The starting design is a nanobody directed at a PspA/IM30 family protein from Parabacteroides distasonis, and it finds no well-defined position on that target. All structures and binding effects described here are computed, and none has been measured.

Target sequence: MKKILSILRGKKQTERLSELRSQEIMRALDSALNNVEEQKVLADIRYHEEINNLGDDGVNYKSKINQLIEYKETIINADNTIQAINEIKKDLDSEVEDINP

Starting nanobody: QVQLQESGGGLVQAGESLRLSCAASGGTFSDYAMGWFRQAPGKEREFVASISSSGSFSYAMDFVKGRFTISRDNSKNTLYLQMNSLKPEDTAVYYCAAGRGRALNYRPETVDYWGQGTQVTVSS

Structure prediction before any mutation:
């Protein structure tokens, strides 16, 4: 990655990311992705359990519907965050791939 | 191509314990989230528990929480399910499952690889 970028772009010091920091950025993105994916899985499982319990006796389903909405919102927000992280990773990788379209 | 082989099933009395194992071969075990599903006669396959690829995150469904413990040993490419305080309702074929991503979800269609299953029968 870094060697190819050096050769093809020339060296503009104000535009070049530190080669030492490129790997740290990718690790941070992977850590954030792991955390968001785990949160999504938990919300999805809790949604599934709660939907299966809607018919239980004596339950105020209005409050259960509010819980279901909150779980689904968590899942949607997690999907948006996952997409954003993956696009950032693609942008970082495509700086190398632009050398060989 | 990941291959999964379960073992440790059998016939036990209610209240007893069993430990299921799932040996993985092919591919890199530590890249996969792992889990257990079960299927009782006449029912759909249902999710029991999952564990992340590193083992740092795990979840078990409420109907087994406190009784079943999922774990993995990445140095041995093996997934475990410790089943304590077994009930007749736990009678089922238990399947090892592997998938990409950080954790398996409850949806069986998202599983990439299945084992052949091992029968667990709990008599009252």
């Amino acid at each position: 990655m870094k060697k190819i970028l050096s050769i093809l772009r020339g060296k503009k010091q104000t535009e070049r990311l530190s080669e030492l920091r490129s790997q740290e950025i990718m690790r941070a993105l992977d850590s954030a992705l792991n955390n968001v994916e785990e949160q999504k899985v938990l919300a999805d499982i809790r949604y599934h359990e709660e939907i299966n319990n809607l018919g239980d006796d004596g339950v105020n389903y209005k409050s259960k519907i509010n819980q279901l909405i909150e779980y689904k919102e968590t899942i949607i927000n997690a999907d948006n965050t996952i997409q954003a992280i993956n696009e950032i990773k693609k942008d970082l990788d495509s700086e190398v791939e632009d050398i060989n379209p | 191509q990941v291959q999964l082989q379960e073992s440790g099933g059998g016939l036990v009395q209610a209240g007893e314990s069993l430990r299921l194992s799932c040996a993985a071969s092919g591919g890199t075990f530590s890249d996969y989230a792992m889990g257990w599903f079960r299927q009782a006669p006449g029912k759909e396959r249902e999710f029991v528990a999952s564990i992340s690829s590193s083992g740092s995150f795990s979840y078990a469904m409420d109907f087994v929480k406190g009784r079943f413990t999922i774990s993995r040993d990445n140095s041995k490419n093996t997934l475990y399910l410790q089943m304590n305080s077994l009930k007749p309702e736990d009678t089922a074929v238990y399947y090892c499952a592997a998938g990409r991503g950080r954790a398996l979800n409850y949806r069986p269609e998202t599983v990439d690889y299945w084992g052949q299953g091992t029968q667990v029968t709990v008599s009252s």

Residues are numbered sequentially along each chain, not by an antibody scheme. Every mutation is in the nanobody, and each variant is built on and compared with the reference, the best design up to that point.

Asn105Asp, in CDR3, is predicted to bind about as well as the starting design. Neither the amide nor the acid yields a reliable pose, so there are no contacts to compare, and the reference stays.

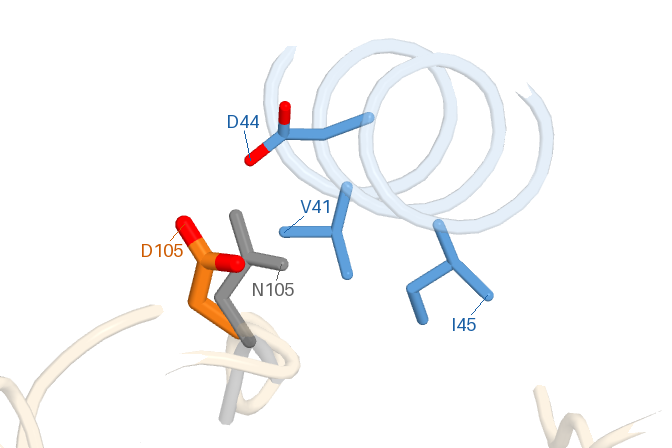
Asn105Asp near target Val41, Asp44 and Ile45, with the old side chain in gray, the new one in orange and target residues in blue. Each close-up shows one of several predicted models, with close polar atoms joined by dashes; the description keeps to bonds found in a majority of the models.

Arg107Asp, also in CDR3, leaves predicted binding essentially unchanged and is not kept. The nanobody remains unplaced, so this charge reversal says little about what the position needs.

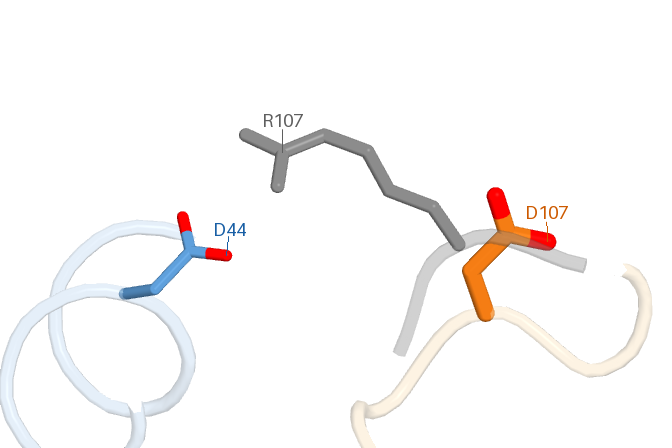
Arg107Asp beside target Asp44.

Ser56Gly + Arg102His + Tyr106His is predicted to bind better and becomes the reference. The nanobody now settles against a helical stretch of the target. In CDR3, His102 packs against the target's Asn34 and Glu38 and hydrogen-bonds to Glu38, while His106 lies against its Asp44, Ile45 and His48. Gly56, in CDR2, makes no lasting contact. Histidine offers both a flat packing face and a hydrogen-bond donor, which plausibly suits this partly acidic surface, but the gain cannot be assigned to any one mutation.

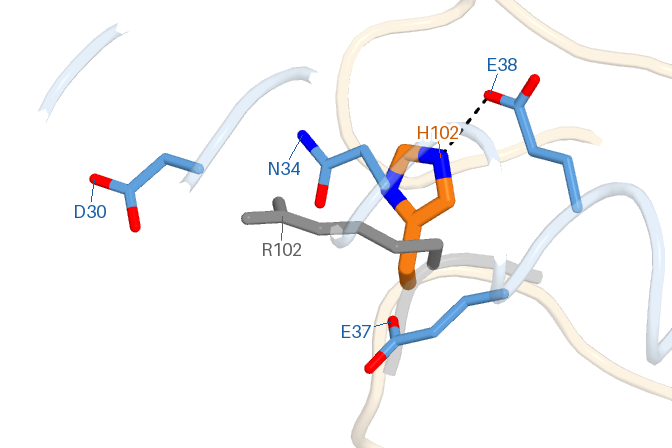
Arg102His among target Asp30, Asn34, Glu37 and Glu38.

Asn105Ile is predicted to bind much worse. Asn105 only grazes the target's Val41, Asp44 and Ile45, yet with isoleucine the defined pose disappears. Two hydrophobic neighbors might seem to invite a hydrophobic residue, but a branched side chain may fit poorly here, and it offers Asp44 no polar partner.

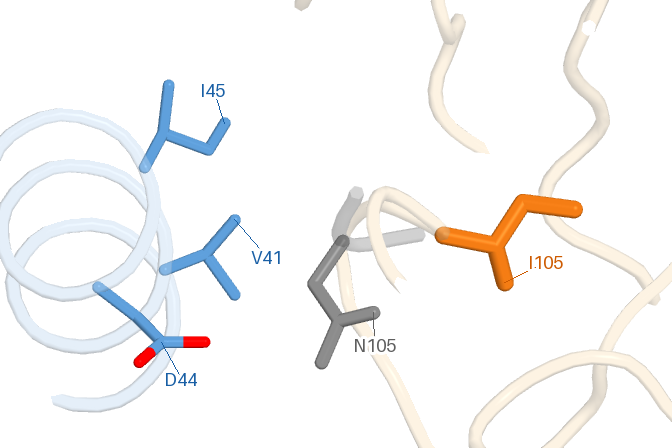
Asn105Ile next to target Val41, Asp44 and Ile45.

With Phe57Tyr + Tyr59Arg, both in CDR2, predicted binding is far worse. In the reference, Phe57 rests on the target's Glu38 and Leu42, and Tyr59 covers its Leu42 and Ile45 while hydrogen-bonding to Glu49. The variant has no reliable pose. Disturbing the aromatic cover over these aliphatic residues is a likely cause, though the two mutations are not separated.

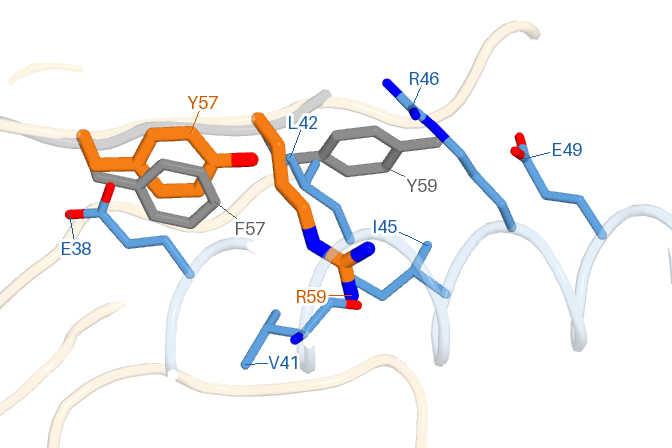
Phe57Tyr + Tyr59Arg, laid onto the reference pose, with target Glu38, Leu42, Ile45 and Glu49.

Phe57Gly + Leu104Arg + Asn105Lys is also predicted to bind much worse. Glycine removes the ring that lay on the target's Glu38 and Leu42, and two long cations replace residues that only brushed its Val41. The nanobody loses its placement, which suggests that added positive charge is no simple substitute for packing, even on an acidic helix.

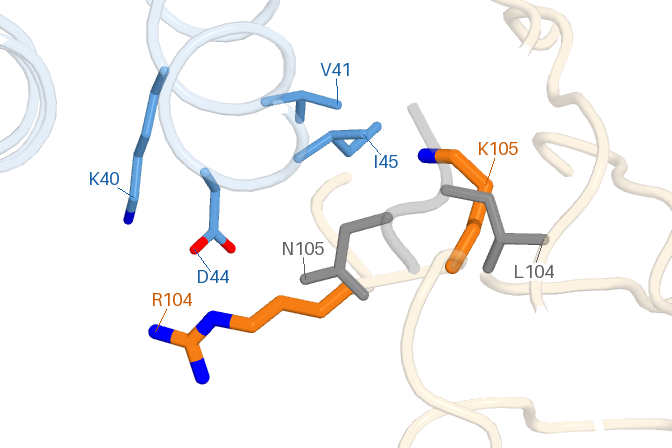
Leu104Arg and Asn105Lys, laid onto the reference pose, near target Lys40, Val41, Asp44 and Ile45.

For Arg100Lys + His102Arg + Asn105Ile, the prediction is much worse binding. Arg100, in CDR3, has no persistent target contact to lose, whereas His102 gives up its fit against the target's Asn34 and Glu38. No dependable pose remains, and Asn105Ile has already had that effect alone.

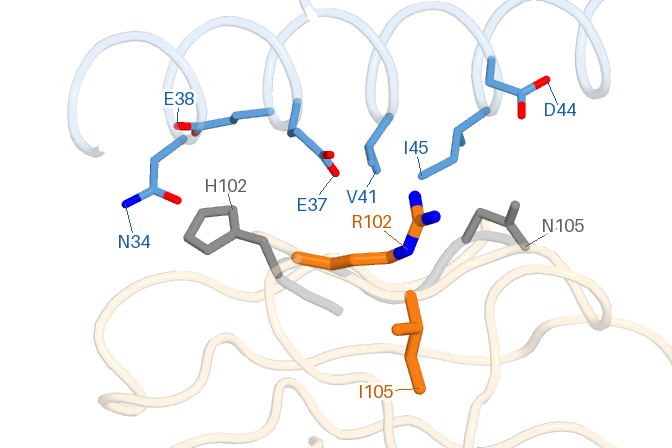
His102Arg and Asn105Ile along target Asn34, Glu38, Val41 and Asp44.

His102Arg + Asn105Ile is likewise predicted to bind far worse, again without a settled pose. The loss therefore does not require Arg100Lys. Arginine could in principle pair with the target's Glu38, but it does not rescue Ile105, and its own cost is unresolved.

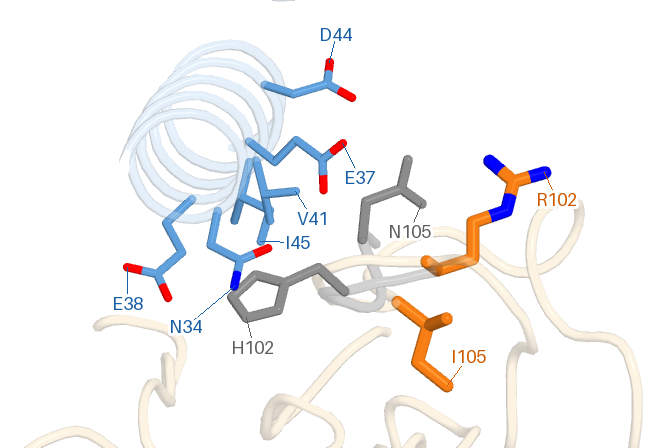
His102Arg + Asn105Ile, laid onto the reference pose, with target Asn34, Glu38, Val41 and Asp44.

Arg107Ser is predicted to bind worse. Arg107 forms a salt bridge with the target's Asp44, which short, neutral serine cannot replace, and the pose becomes uncertain. Reversing this charge made no difference in the starting design, presumably because there was no settled interface to disrupt.

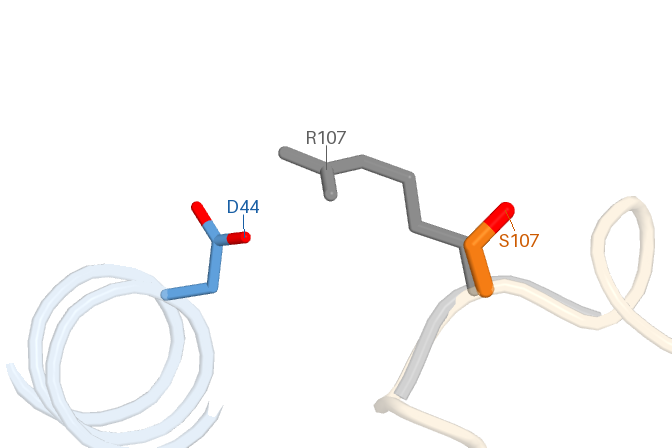
Arg107Ser opposite target Asp44.

Asn105Ser + His106Tyr is predicted to bind better and is carried forward. Where asparagine made only glancing contact, Ser105 packs against the target's Val41 and hydrogen-bonds to its Asp44, as a small hydroxyl side chain can in close quarters. Tyr106, the starting residue restored, covers the same target residues as histidine did: Asp44, Ile45 and His48. Elsewhere, Tyr59 gains packing on the target's Glu49 and Phe57 loses it on Leu42. The new contacts point toward serine, although the tyrosine may contribute too.

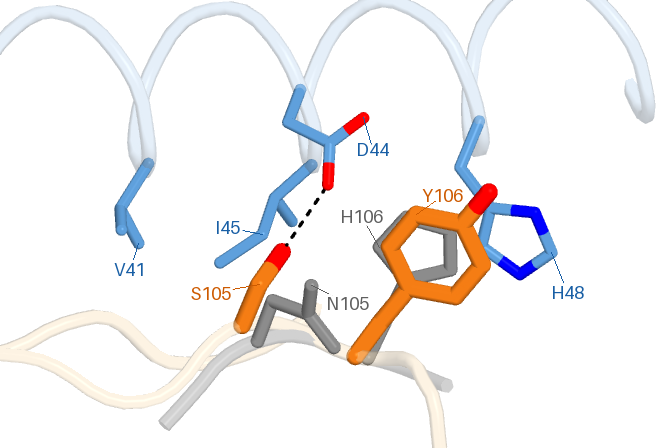
Asn105Ser + His106Tyr against target Val41, Asp44, Ile45 and His48.

Predicted binding is much worse for Phe57His + Ser105Met + Arg107Asp, which has no stable placement. Methionine cannot keep Ser105's hydrogen bond to the target's Asp44, and aspartate puts a like charge where Arg107 formed its salt bridge. Phe57's contact with the target's Glu38 is altered as well, so the causes overlap.

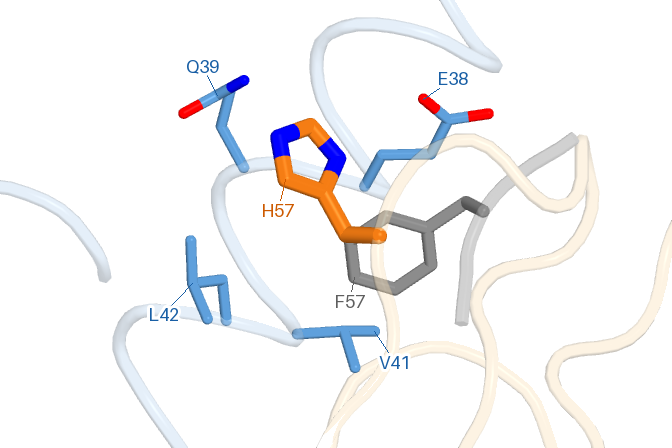
Phe57His near target Glu38, Gln39, Val41 and Leu42.

Tyr59Arg, now on its own, is predicted to bind far worse. Tyr59 spans the target's Leu42, Ile45, Arg46 and Glu49 and hydrogen-bonds to the last, and the pose is lost without it. Arginine might pair with Glu49, but it would bring a charge close to Arg46 and probably cover the hydrophobic residues less well than a ring.

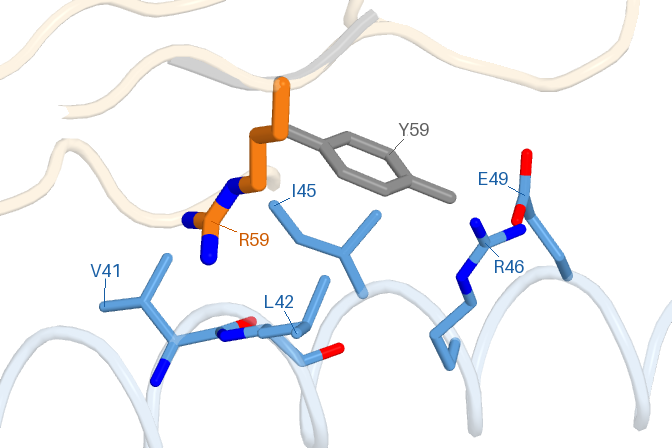
Tyr59Arg, laid onto the reference pose, with target Leu42, Ile45, Arg46 and Glu49.

Tyr59Asp + Leu104Pro + Tyr106His is predicted to bind much worse, with no clear pose. Aspartate removes the same broad ring contact and sets an acid near the target's Glu49. Leu104 hardly touches the target's Val41, but proline could distort CDR3. His106 was compatible with an earlier reference, so it is the least likely cause.

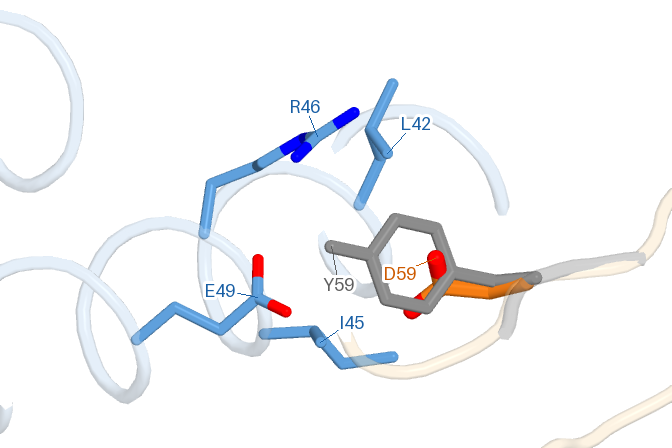
Tyr59Asp, laid onto the reference pose, with target Leu42, Ile45, Arg46 and Glu49.

Phe57Val + Ala103Thr + Leu104Phe gives far worse predicted binding and an undefined pose. Valine shortens the side chain that reached the target's Glu38. In CDR3, threonine adds a hydroxyl where Ala103 packed on the target's Val41, and phenylalanine enlarges a residue that only skimmed it. The contacts do not show which change matters most.

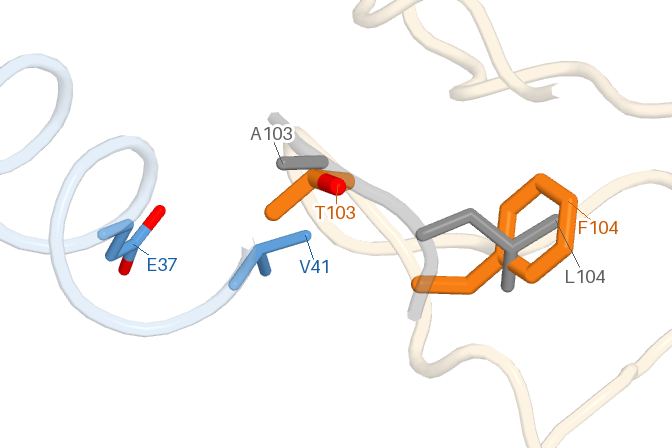
Ala103Thr and Leu104Phe, laid onto the reference pose, near target Glu37 and Val41.

His102Tyr + Ser105Ile + Arg107Glu is predicted to bind much worse, and the nanobody again fails to settle. Three polar links to the target are affected at once: His102 to Glu38, and both Ser105 and Arg107 to Asp44. Isoleucine and glutamate can replace neither link to Asp44, so the variant reveals little about tyrosine at 102.

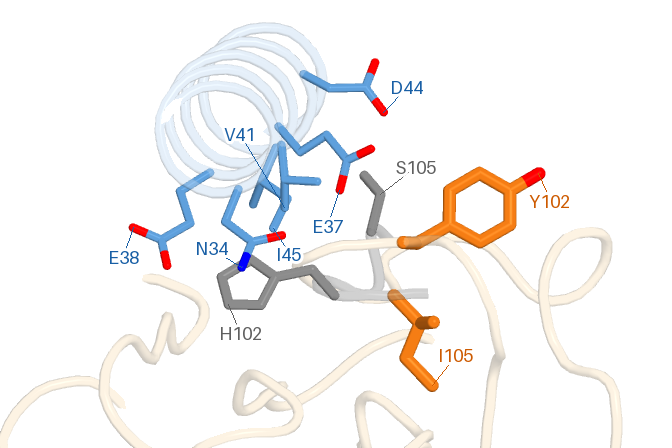
His102Tyr and Ser105Ile, laid onto the reference pose, with target Asn34, Glu38, Val41 and Asp44.

Tyr106Lys is predicted to bind far worse. The ring's packing against the target's Asp44, Ile45 and His48 disappears along with the pose. Since both histidine and tyrosine can occupy this site, it appears to need a flat ring more than a positive charge near Asp44.

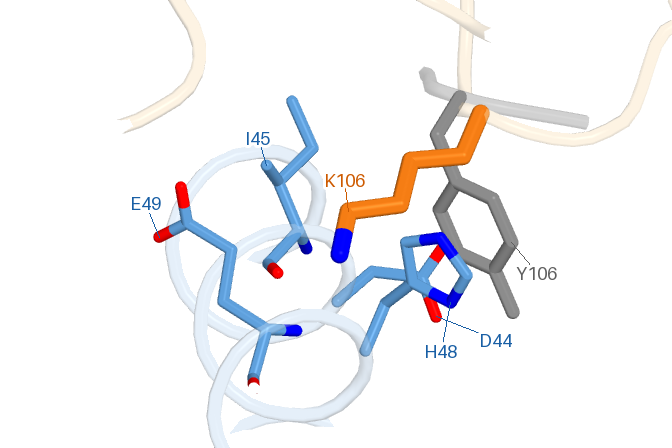
Tyr106Lys, laid onto the reference pose, with target Asp44, Ile45, His48 and Glu49.

Ala103Val is predicted to bind better and becomes the reference. Alanine touches only the target's Val41, whereas valine also reaches its Glu37 and Glu38, probably filling spare room beside their aliphatic stems. The rest of the interface adjusts: Phe57 gains the target's Val41 and Leu42, and Tyr59 also gains Val41. In exchange, Tyr59 loses its packing and hydrogen bond with the target's Glu49, and Ser105 no longer packs on Val41. Better hydrophobic enclosure seems to outweigh these losses.

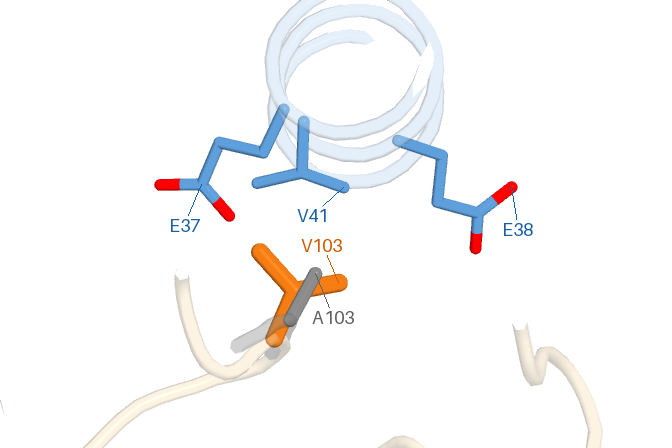
Ala103Val against target Glu37, Glu38 and Val41.

With Ser105Val + Tyr106Ala + Arg107Lys, the nanobody is predicted to bind much worse and has no reliable pose. Ser105 by now only brushes the target's Val41 and Asp44, but valine introduces branching like that of isoleucine. Alanine strips the ring from the target's Asp44, Ile45 and His48, and lysine keeps the charge of Arg107 with a different geometry. The missing ring is a plausible cause, though it is not isolated.

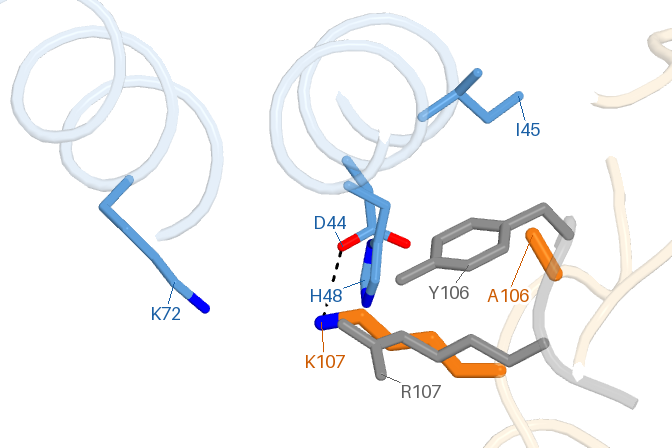
Tyr106Ala and Arg107Lys near target Asp44, Ile45, His48 and Lys72.

Phe57Arg + Tyr59Leu + Tyr106Glu is predicted to bind far worse. It removes three rings that between them cover the target's Glu38, Val41, Leu42, Asp44, Ile45 and His48, and it places an acid beside Asp44. Leucine preserves some hydrophobicity at 59, but the pose does not survive.

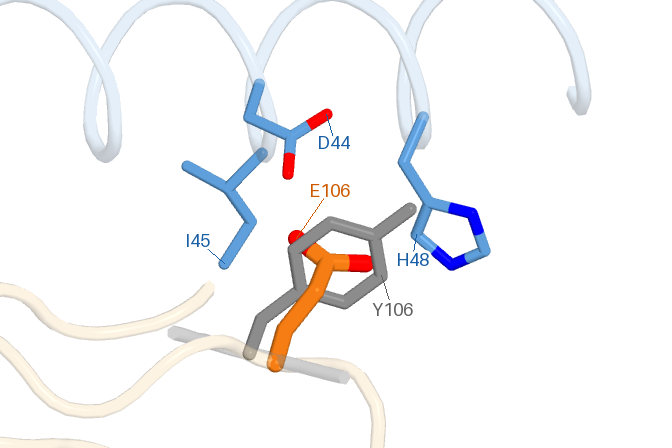
Tyr106Glu, laid onto the reference pose, with target Asp44, Ile45 and His48.

The best design overall is Ser56Gly + Arg102His + Ala103Val + Asn105Ser relative to the start. It is predicted to bind much better than the starting nanobody, with moderate confidence in the modelled interface.

Final nanobody: QVQLQESGGGLVQAGESLRLSCAASGGTFSDYAMGWFRQAPGKEREFVASISSSGGFSYAMDFVKGRFTISRDNSKNTLYLQMNSLKPEDTAVYYCAAGRGHVLSYRPETVDYWGQGTQVTVSS

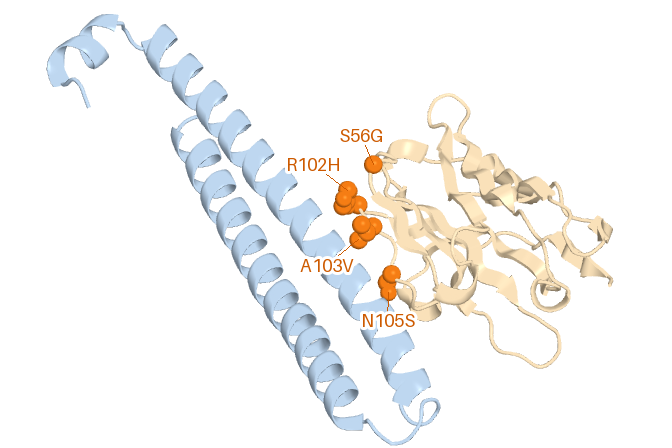
The final complex, with the target in pale blue, the nanobody in pale orange and side chains that differ from the start as orange spheres.

On this target, the predictions favor a binder that covers the hydrophobic strip of Val41, Leu42 and Ile45 and meets the acids around it at specific points. The nanobody's Phe57, Tyr59 and Val103 enclose that strip, and a ring at 106 extends the cover to the target's His48. The framework helps: Phe47 and Met61 pack on the target's Ile45, and Asp62 makes a backbone hydrogen bond to its Glu49 despite their like charges. The favored polar partners are His102 for the target's Glu38 and Arg107 for its Asp44, with a small polar residue such as serine at 105.

The clearest changes to avoid, each predicted to weaken binding by itself, are replacing the ring at 59 or 106 with a long cation, putting isoleucine at 105, and removing the charge of Arg107 once the pose is established. The roles of Gly56, Phe57 and His102 are less certain, because those positions change only in combination with others.